Scientist: The target is a lipocalin-like protein from Christiangramia: MKYLKITVLLLLITNITYAQDYQTKDELAKQIIGSWHLENSAEDRLTFFKDGTLERSDETGSMSSDKYEITKDCDGEKLSNKDFFLKIIDENGISSCAYIEGINYDENGTFSLMTKNQGKIIVYKKDQKSVK

The starting minibinder is: MLKLTLVETYRAGDLHVITFRADDKLGLAYQRRGKIRHVVNETDEDGNILSWFRDPTEEEEEALRAALA

The two are predicted to dock like this:
Amino acid sequence: MKYLKITVLLLLITNITYAQDYQTKDELAKQIIGSWHLENSAEDRLTFFKDGTLERSDETGSMSSDKYEITKDCDGEKLSNKDFFLKIIDENGISSCAYIEGINYDENGTFSLMTKNQGKIIVYKKDQKSVK
Amino acid sequence: MLKLTLVETYRAGDLHVITFRADDKLGLAYQRRGKIRHVVNETDEDGNILSWFRDPTEEEEEALRAALA
């Protein structure tokens, strides 16, 4: 009987490892909240709020307030069944889509997107104790 | 046999980004903790390159791992 508990624990650890390969929608939605800056430019910033608001700023000091969704459906673009889009809807109602590679996977402090054109990875870093 | 030529590898955060050429097309793969994700490039009727994720086939994964070794 003692060894049964150890065996069950090992199986649970193995299952947790598999789950960490792909993030669920709920996990992504939780992890995206907060402030991020572009890896190579601290002035290019994103702040995601729980109410679906995204505040953006860039190196010119330009600011915008957009809406975002984590979704499986973004303009009919192809998607693997284990992936999600980040859909951003600007103040004019125009949407754009990016593929989510991962958000704070294993508490790594990074947020990675792939552009739908050319497939380039864009990396953001989590801001420390962001703010407002 | 899958022909695959590495063009460039680099890190982006915790990812190894792998640019390769297969059948005269550029491709991207990403590796996190040994897990490989593949990027498919398709050209639409207007000449735009559209990209999306998929899991690699066993053959693609083996070729990428061999080329990275």

Colleague: All structures and outcomes here are computed predictions, with no binding measured.

Scientist: What does L15Y do? The binder's Leu15, on strand 2, rests against the target's Glu101 and Ile121.

Colleague: It is predicted to destabilize the complex, so the starting design remains our reference. The variant cannot be placed reliably on the target, which leaves no contacts to explain the loss.

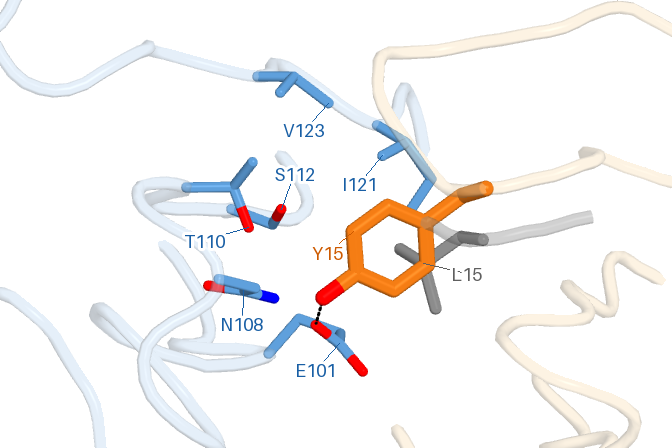
L15Y near target Glu101 and Ile121, with the old side chain gray, the new one orange and target residues blue. These views use one predicted model apiece and draw its polar contacts as dashes; only those that persist from model to model count as bonds in the text.

Scientist: How about R37H with L50V? On strand 4, Arg37 touches target Tyr22 and forms a salt bridge with Asp83, while loop residue Leu50 grazes target Lys116 and Asn117.

Colleague: The modelled interaction is about unchanged, and neither substitution is kept. His37 has no steady partner, and Val50 only brushes target Lys116. The Asp83 salt bridge seems dispensable here.

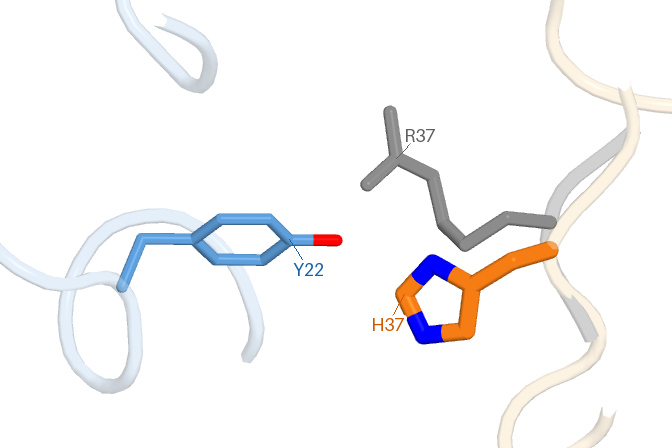
R37H beside target Tyr22, with the old binder laid onto the new pose.

Scientist: And W52P? The binder's Trp52 sits in a loop, against target Lys78 and Tyr99.

Colleague: That variant outperforms in silico and becomes the reference. Pro52 makes no steady contact, but the binder shifts: its Arg37 trades target Asp83 for Glu101, and its His38 hydrogen-bonds to Asp83. Proline restricts the backbone, so the gain may come from loop shape.

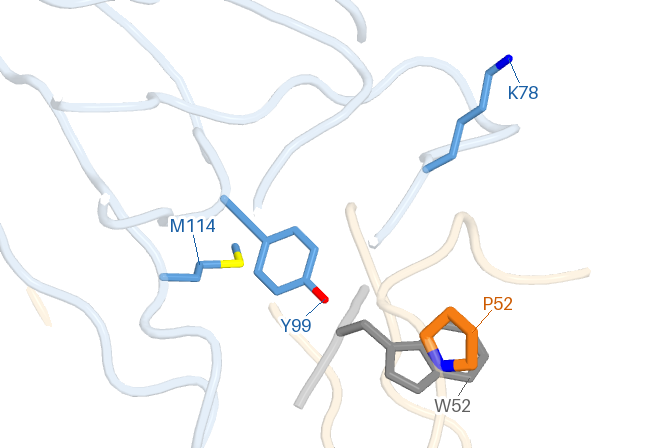
W52P with target Lys78, Tyr99 and Met114.

Scientist: Suppose L15Y comes with P52F. Leu15 still meets target Glu101 and Ile121, and Pro52 has no regular partner.

Colleague: The pair is expected to hurt badly. No dependable pose emerges, and the blame cannot be divided between the substitutions.

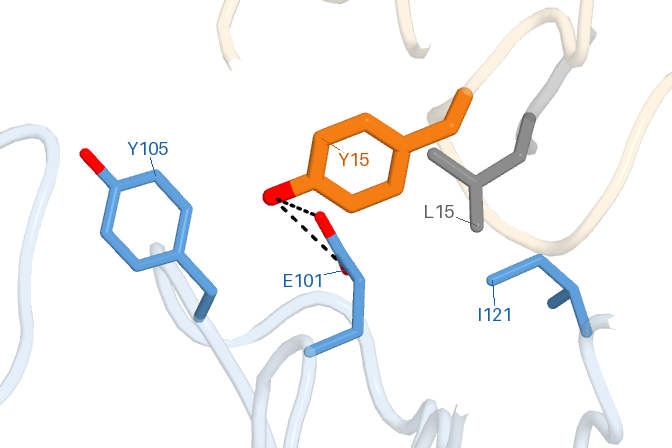
L15Y with target Glu101, Tyr105 and Ile121.

Scientist: What about that same L15Y with H38N? His38, on strand 4, hydrogen-bonds to target Asp83 and leans on Met114.

Colleague: This is a poorer predicted binder. Tyr15 keeps both of leucine's partners and adds a hydrogen bond to target Glu101, but Asn38 loses hold of the target. That loss may contribute, though either substitution could be responsible.

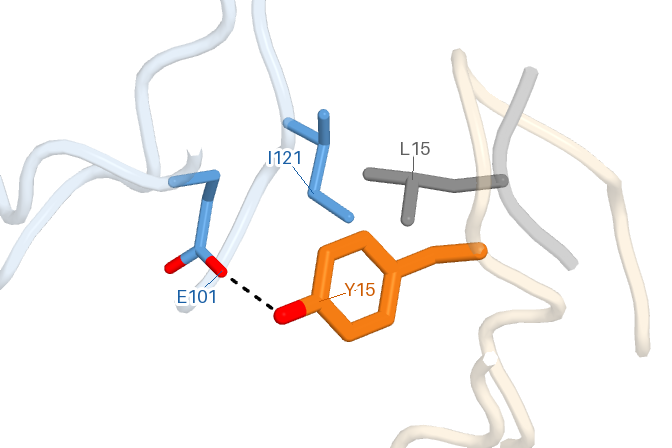
L15Y with target Glu101 and Ile121.

Scientist: What happens with Y10W and N48H? Tyr10, on strand 1, has no steady contact, and loop residue Asn48 hydrogen-bonds to target Gln118.

Colleague: The modelled interaction gets much weaker. The binder's placement is too uncertain to suggest why.

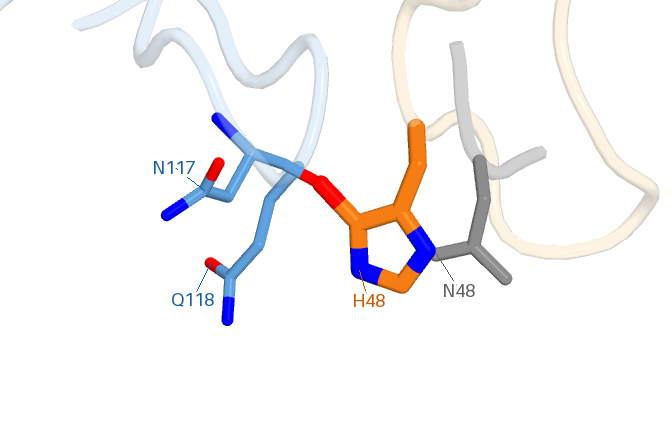
N48H with target Asn117 and Gln118.

Scientist: Take Y30L with R32Y, both on strand 3. Tyr30 lies against target Met114 and Ile121 and hydrogen-bonds to the Gly119 backbone. Arg32 forms a salt bridge with target Glu101 and touches Tyr105.

Colleague: Together they underperform by a wide margin in silico, with no trustworthy pose. Removing both a hydroxyl and a positive charge plausibly costs two polar anchors, but their effects are not separated.

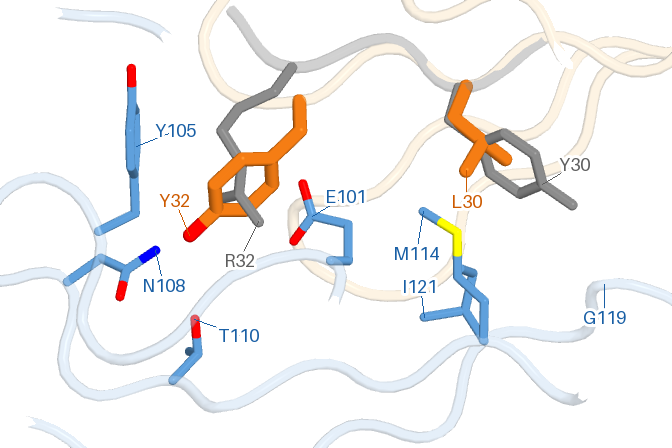
Y30L and R32Y laid onto the earlier design's pose, near target Glu101, Tyr105, Met114, Gly119 and Ile121.

Scientist: And F53P? The binder's Phe53, in the loop beside Pro52, contacts target Tyr99 and Met114.

Colleague: It is predicted to stabilize the complex greatly, and this variant is the new reference. Pro53 keeps both contacts and adds a backbone hydrogen bond to target Asn81. The binder's Ile49 and Pro52 now reach Tyr99 too. Consecutive prolines may stiffen the loop in a shape that fits that aromatic ring.

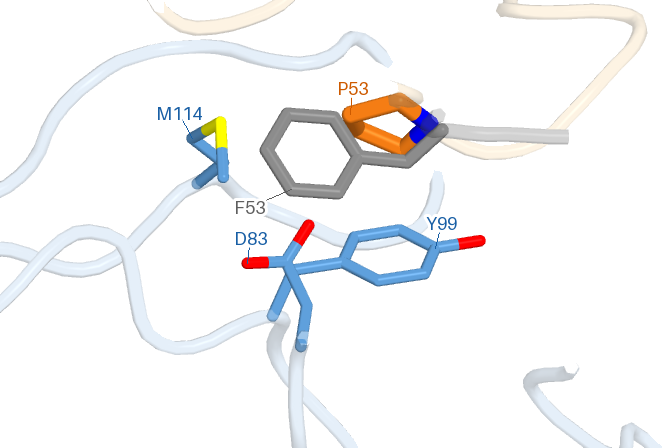
F53P with target Asp83, Tyr99 and Met114.

Scientist: How does V17L fare? Val17, on strand 2, only just reaches target Ile121.

Colleague: It gives a much poorer predicted binder. Leu17 does settle against Ile121, but the binder's Tyr30 loses its packing with target Gly119, and its Asp46 loses a hydrogen bond to target Gln118. The extra bulk may nudge other contacts out of place.

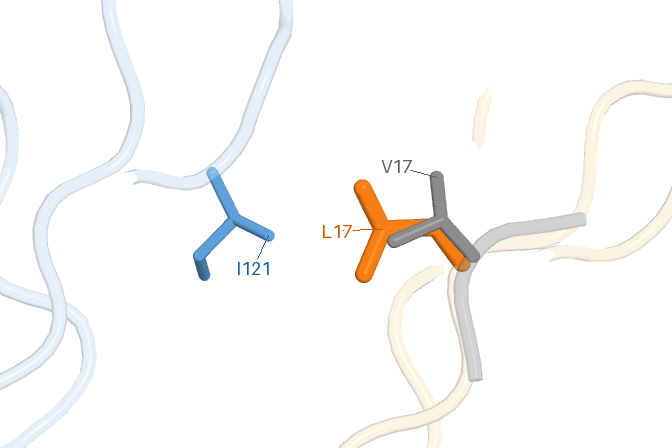
V17L beside target Ile121.

Scientist: What of R37K? Arg37 now forms a salt bridge with target Glu101, hydrogen-bonds to the backbones of Asp21 and Glu101, and touches Tyr105.

Colleague: That is expected to hurt. The pose shifts, with Lys37 engaging target Tyr22, Asp83 and Tyr99, while the binder's Tyr30 loses its bond to target Gly119. Lysine keeps the charge but seems to favor a different, less suitable arrangement.

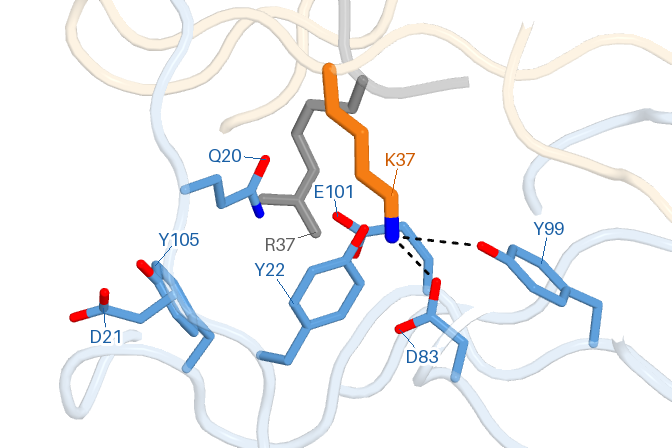
R37K with target Asp21, Tyr22, Asp83, Tyr99, Glu101 and Tyr105.

Scientist: Consider Y30S. The binder's Tyr30 covers target Met114, Gly119 and Ile121, and bonds to the Gly119 backbone.

Colleague: The modelled interaction becomes far weaker. Ser30 hydrogen-bonds to target Glu101 instead. Serine is probably too short to cover the hydrophobic patch or bring its hydroxyl to Gly119.

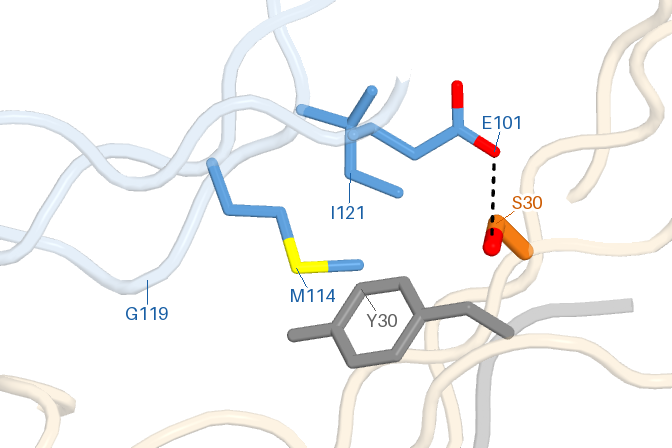
Y30S with target Glu101, Met114, Gly119 and Ile121.

Scientist: What does L15F do, replacing the leucine that meets target Glu101 and Ile121?

Colleague: In silico it underperforms heavily. Phe15 keeps Glu101 but loses Ile121, and the binder's Arg32 loses its salt bridge. A rigid ring may fit this spot less well than a branched aliphatic chain, although both are hydrophobic.

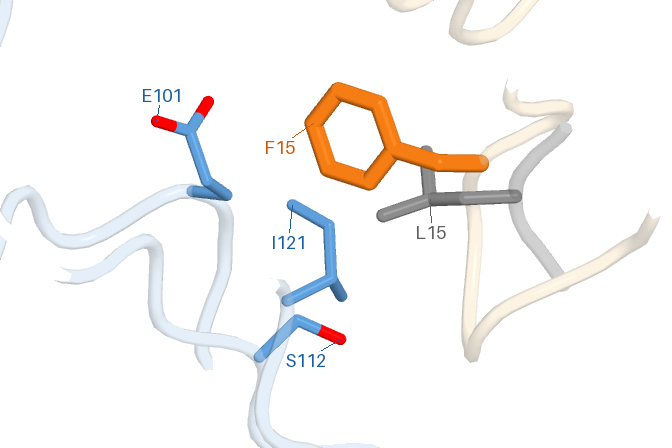
L15F with target Glu101, Ser112 and Ile121.

Scientist: And R32H? Arg32 pairs with the charge of target Glu101 and lies against Tyr105.

Colleague: The substitution is predicted to destabilize the complex. His32 still touches Tyr105 and hydrogen-bonds to target Asp21, but the salt bridge goes and the binder shifts. Shorter and mostly neutral, histidine probably cannot hold Glu101 as arginine does.

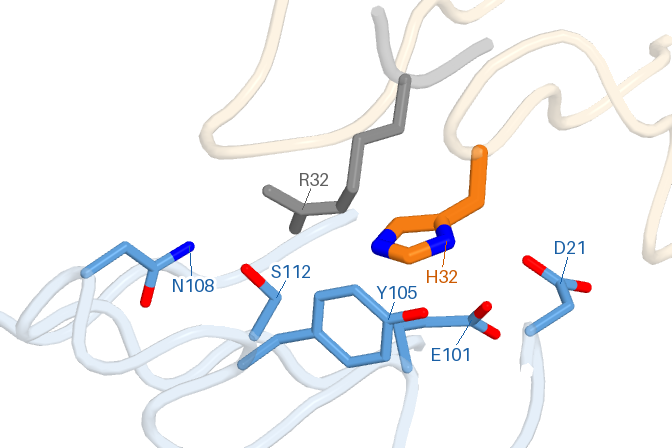
R32H with target Asp21, Glu101 and Tyr105.

Scientist: How about N48T? In this reference, the loop's Asn48 just skims target Asn117 and Gln118.

Colleague: It is expected to hurt a great deal. Thr48 still skims Asn117, so the contacts don't explain the drop. Perhaps the loop needs a backbone shape that asparagine adopts more easily.

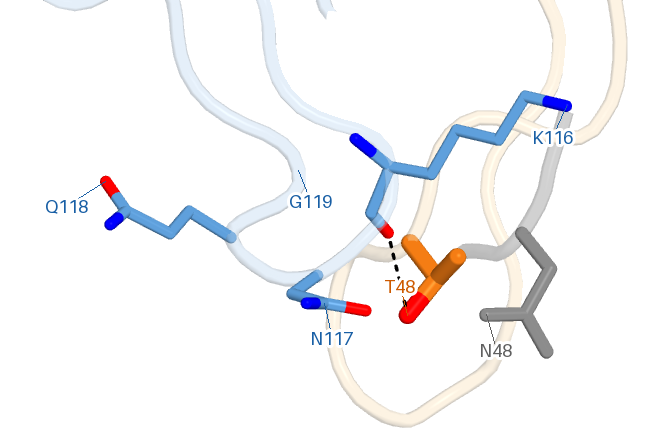
N48T with target Lys116, Asn117, Gln118 and Gly119.

Scientist: What does L15Y do alone with both prolines present? Leu15's target partners remain Glu101 and Ile121.

Colleague: The result is a far poorer predicted binder. Tyr15 hydrogen-bonds to target Glu101 and touches Ser112, but leaves Ile121. As with phenylalanine, the ring seems too bulky, and the new bond does not compensate.

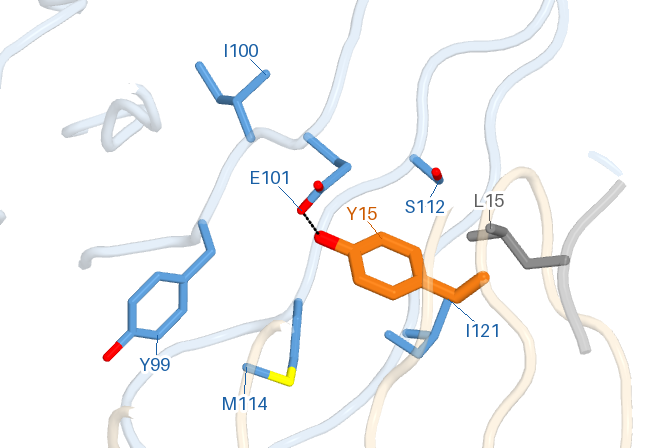
L15Y with target Glu101, Ser112 and Ile121.

Scientist: Suppose G13S is combined with N48R. Both are loop positions with marginal contacts, Gly13 to target Glu39 and Val123, and Asn48 to target Asn117 and Gln118.

Colleague: The combination is predicted to destabilize the complex severely. The backbone of Ser13 hydrogen-bonds to Glu39, Arg48 hardly reaches the target, and the binder's Ala12 leaves target Ile121. Glycine and asparagine both suit tight turns, so either replacement might strain a loop.

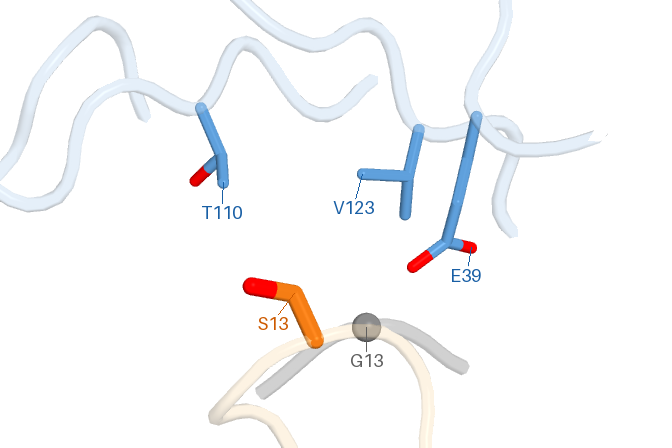
G13S with target Glu39, Thr110 and Val123.

Scientist: What about R37I with I49T? Arg37 engages target Asp21, Glu101 and Tyr105. Loop residue Ile49 touches target Tyr99, Lys116 and Gln118, and shares a backbone hydrogen bond with Asn117.

Colleague: The modelled interaction gets stronger, and both substitutions enter the reference. Ile37 only grazes target Lys82 and Glu101, and Thr49 rests on Asn117. The binder's Arg32 exchanges its salt bridge for a bond to the Glu101 backbone, its His38 also bonds to Glu101, and its Val40 meets target Met114. The gain may come from these neighbors resettling, and neither substitution can take the credit alone.

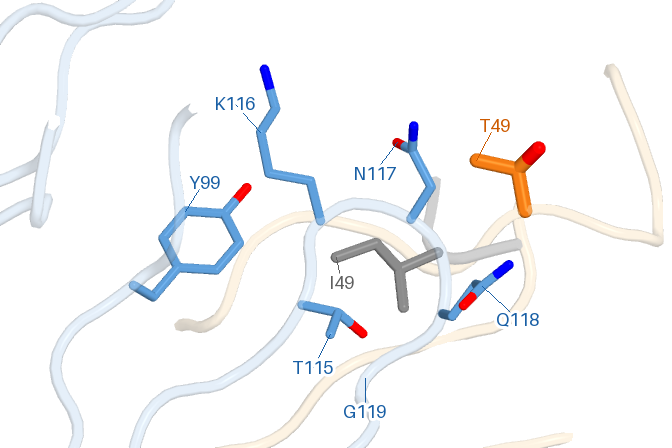
I49T with target Tyr99, Lys116, Asn117 and Gln118.

Scientist: And Y30F? Tyr30 still lies on target Met114 and Ile121 and bonds to the Gly119 backbone.

Colleague: It underperforms in silico, so tyrosine stays. Phe30 keeps both hydrophobic contacts and adds target Glu101, but cannot make the hydrogen bond. That suggests the hydroxyl matters as well as the ring.

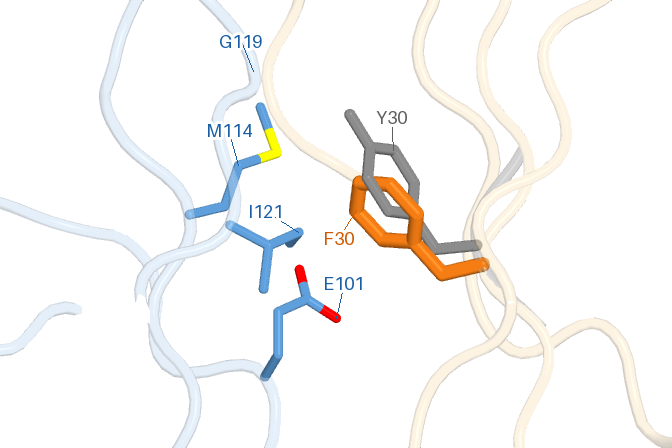
Y30F with target Glu101, Met114, Gly119 and Ile121.

Scientist: Which design comes out best overall?

Colleague: The one carrying W52P, F53P, R37I and I49T. It is a far better predicted binder than the start, with a confidently modelled interface.

Its sequence is: MLKLTLVETYRAGDLHVITFRADDKLGLAYQRRGKIIHVVNETDEDGNTLSPPRDPTEEEEEALRAALA

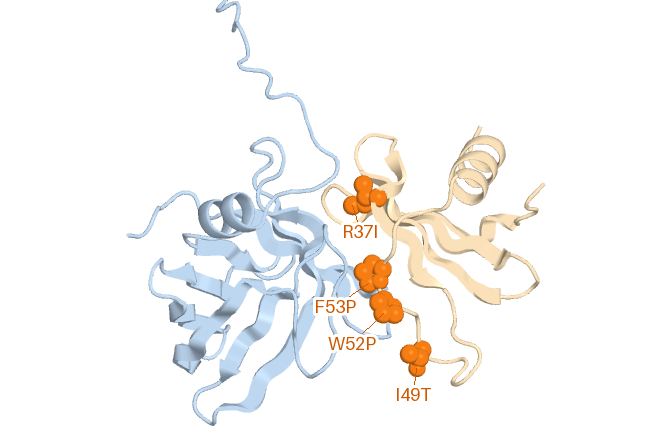
The whole final complex, with the target pale blue, the binder pale orange and side chains that differ from the start as orange spheres.

Scientist: So what does this target want from a binder?

Colleague: The predictions favor covering the target's strand residues Met114 and Ile121 with closely fitting side chains. That means leucine at binder position 15, and tyrosine at 30, whose hydroxyl also reaches the target's Gly119 backbone. Around target Glu101, they favor hydrogen-bond donors: a long arginine at binder position 32, and histidine at 38, which also meets target Asp83. Against target Tyr99, they favor prolines at binder positions 52 and 53, each expected to help as a single step. Isoleucine at 37 and threonine at 49 are supported only as a pair.

On the binder, the predictions disfavor aromatic rings at 15, leucine at 17, losing the ring or hydroxyl at 30, histidine at 32 and lysine at 37. They also argue for keeping Asn48 despite its slight contact, although only threonine was tried there alone. An added contact is not enough, since several variants gain one, lose others elsewhere and end up poorer predicted binders.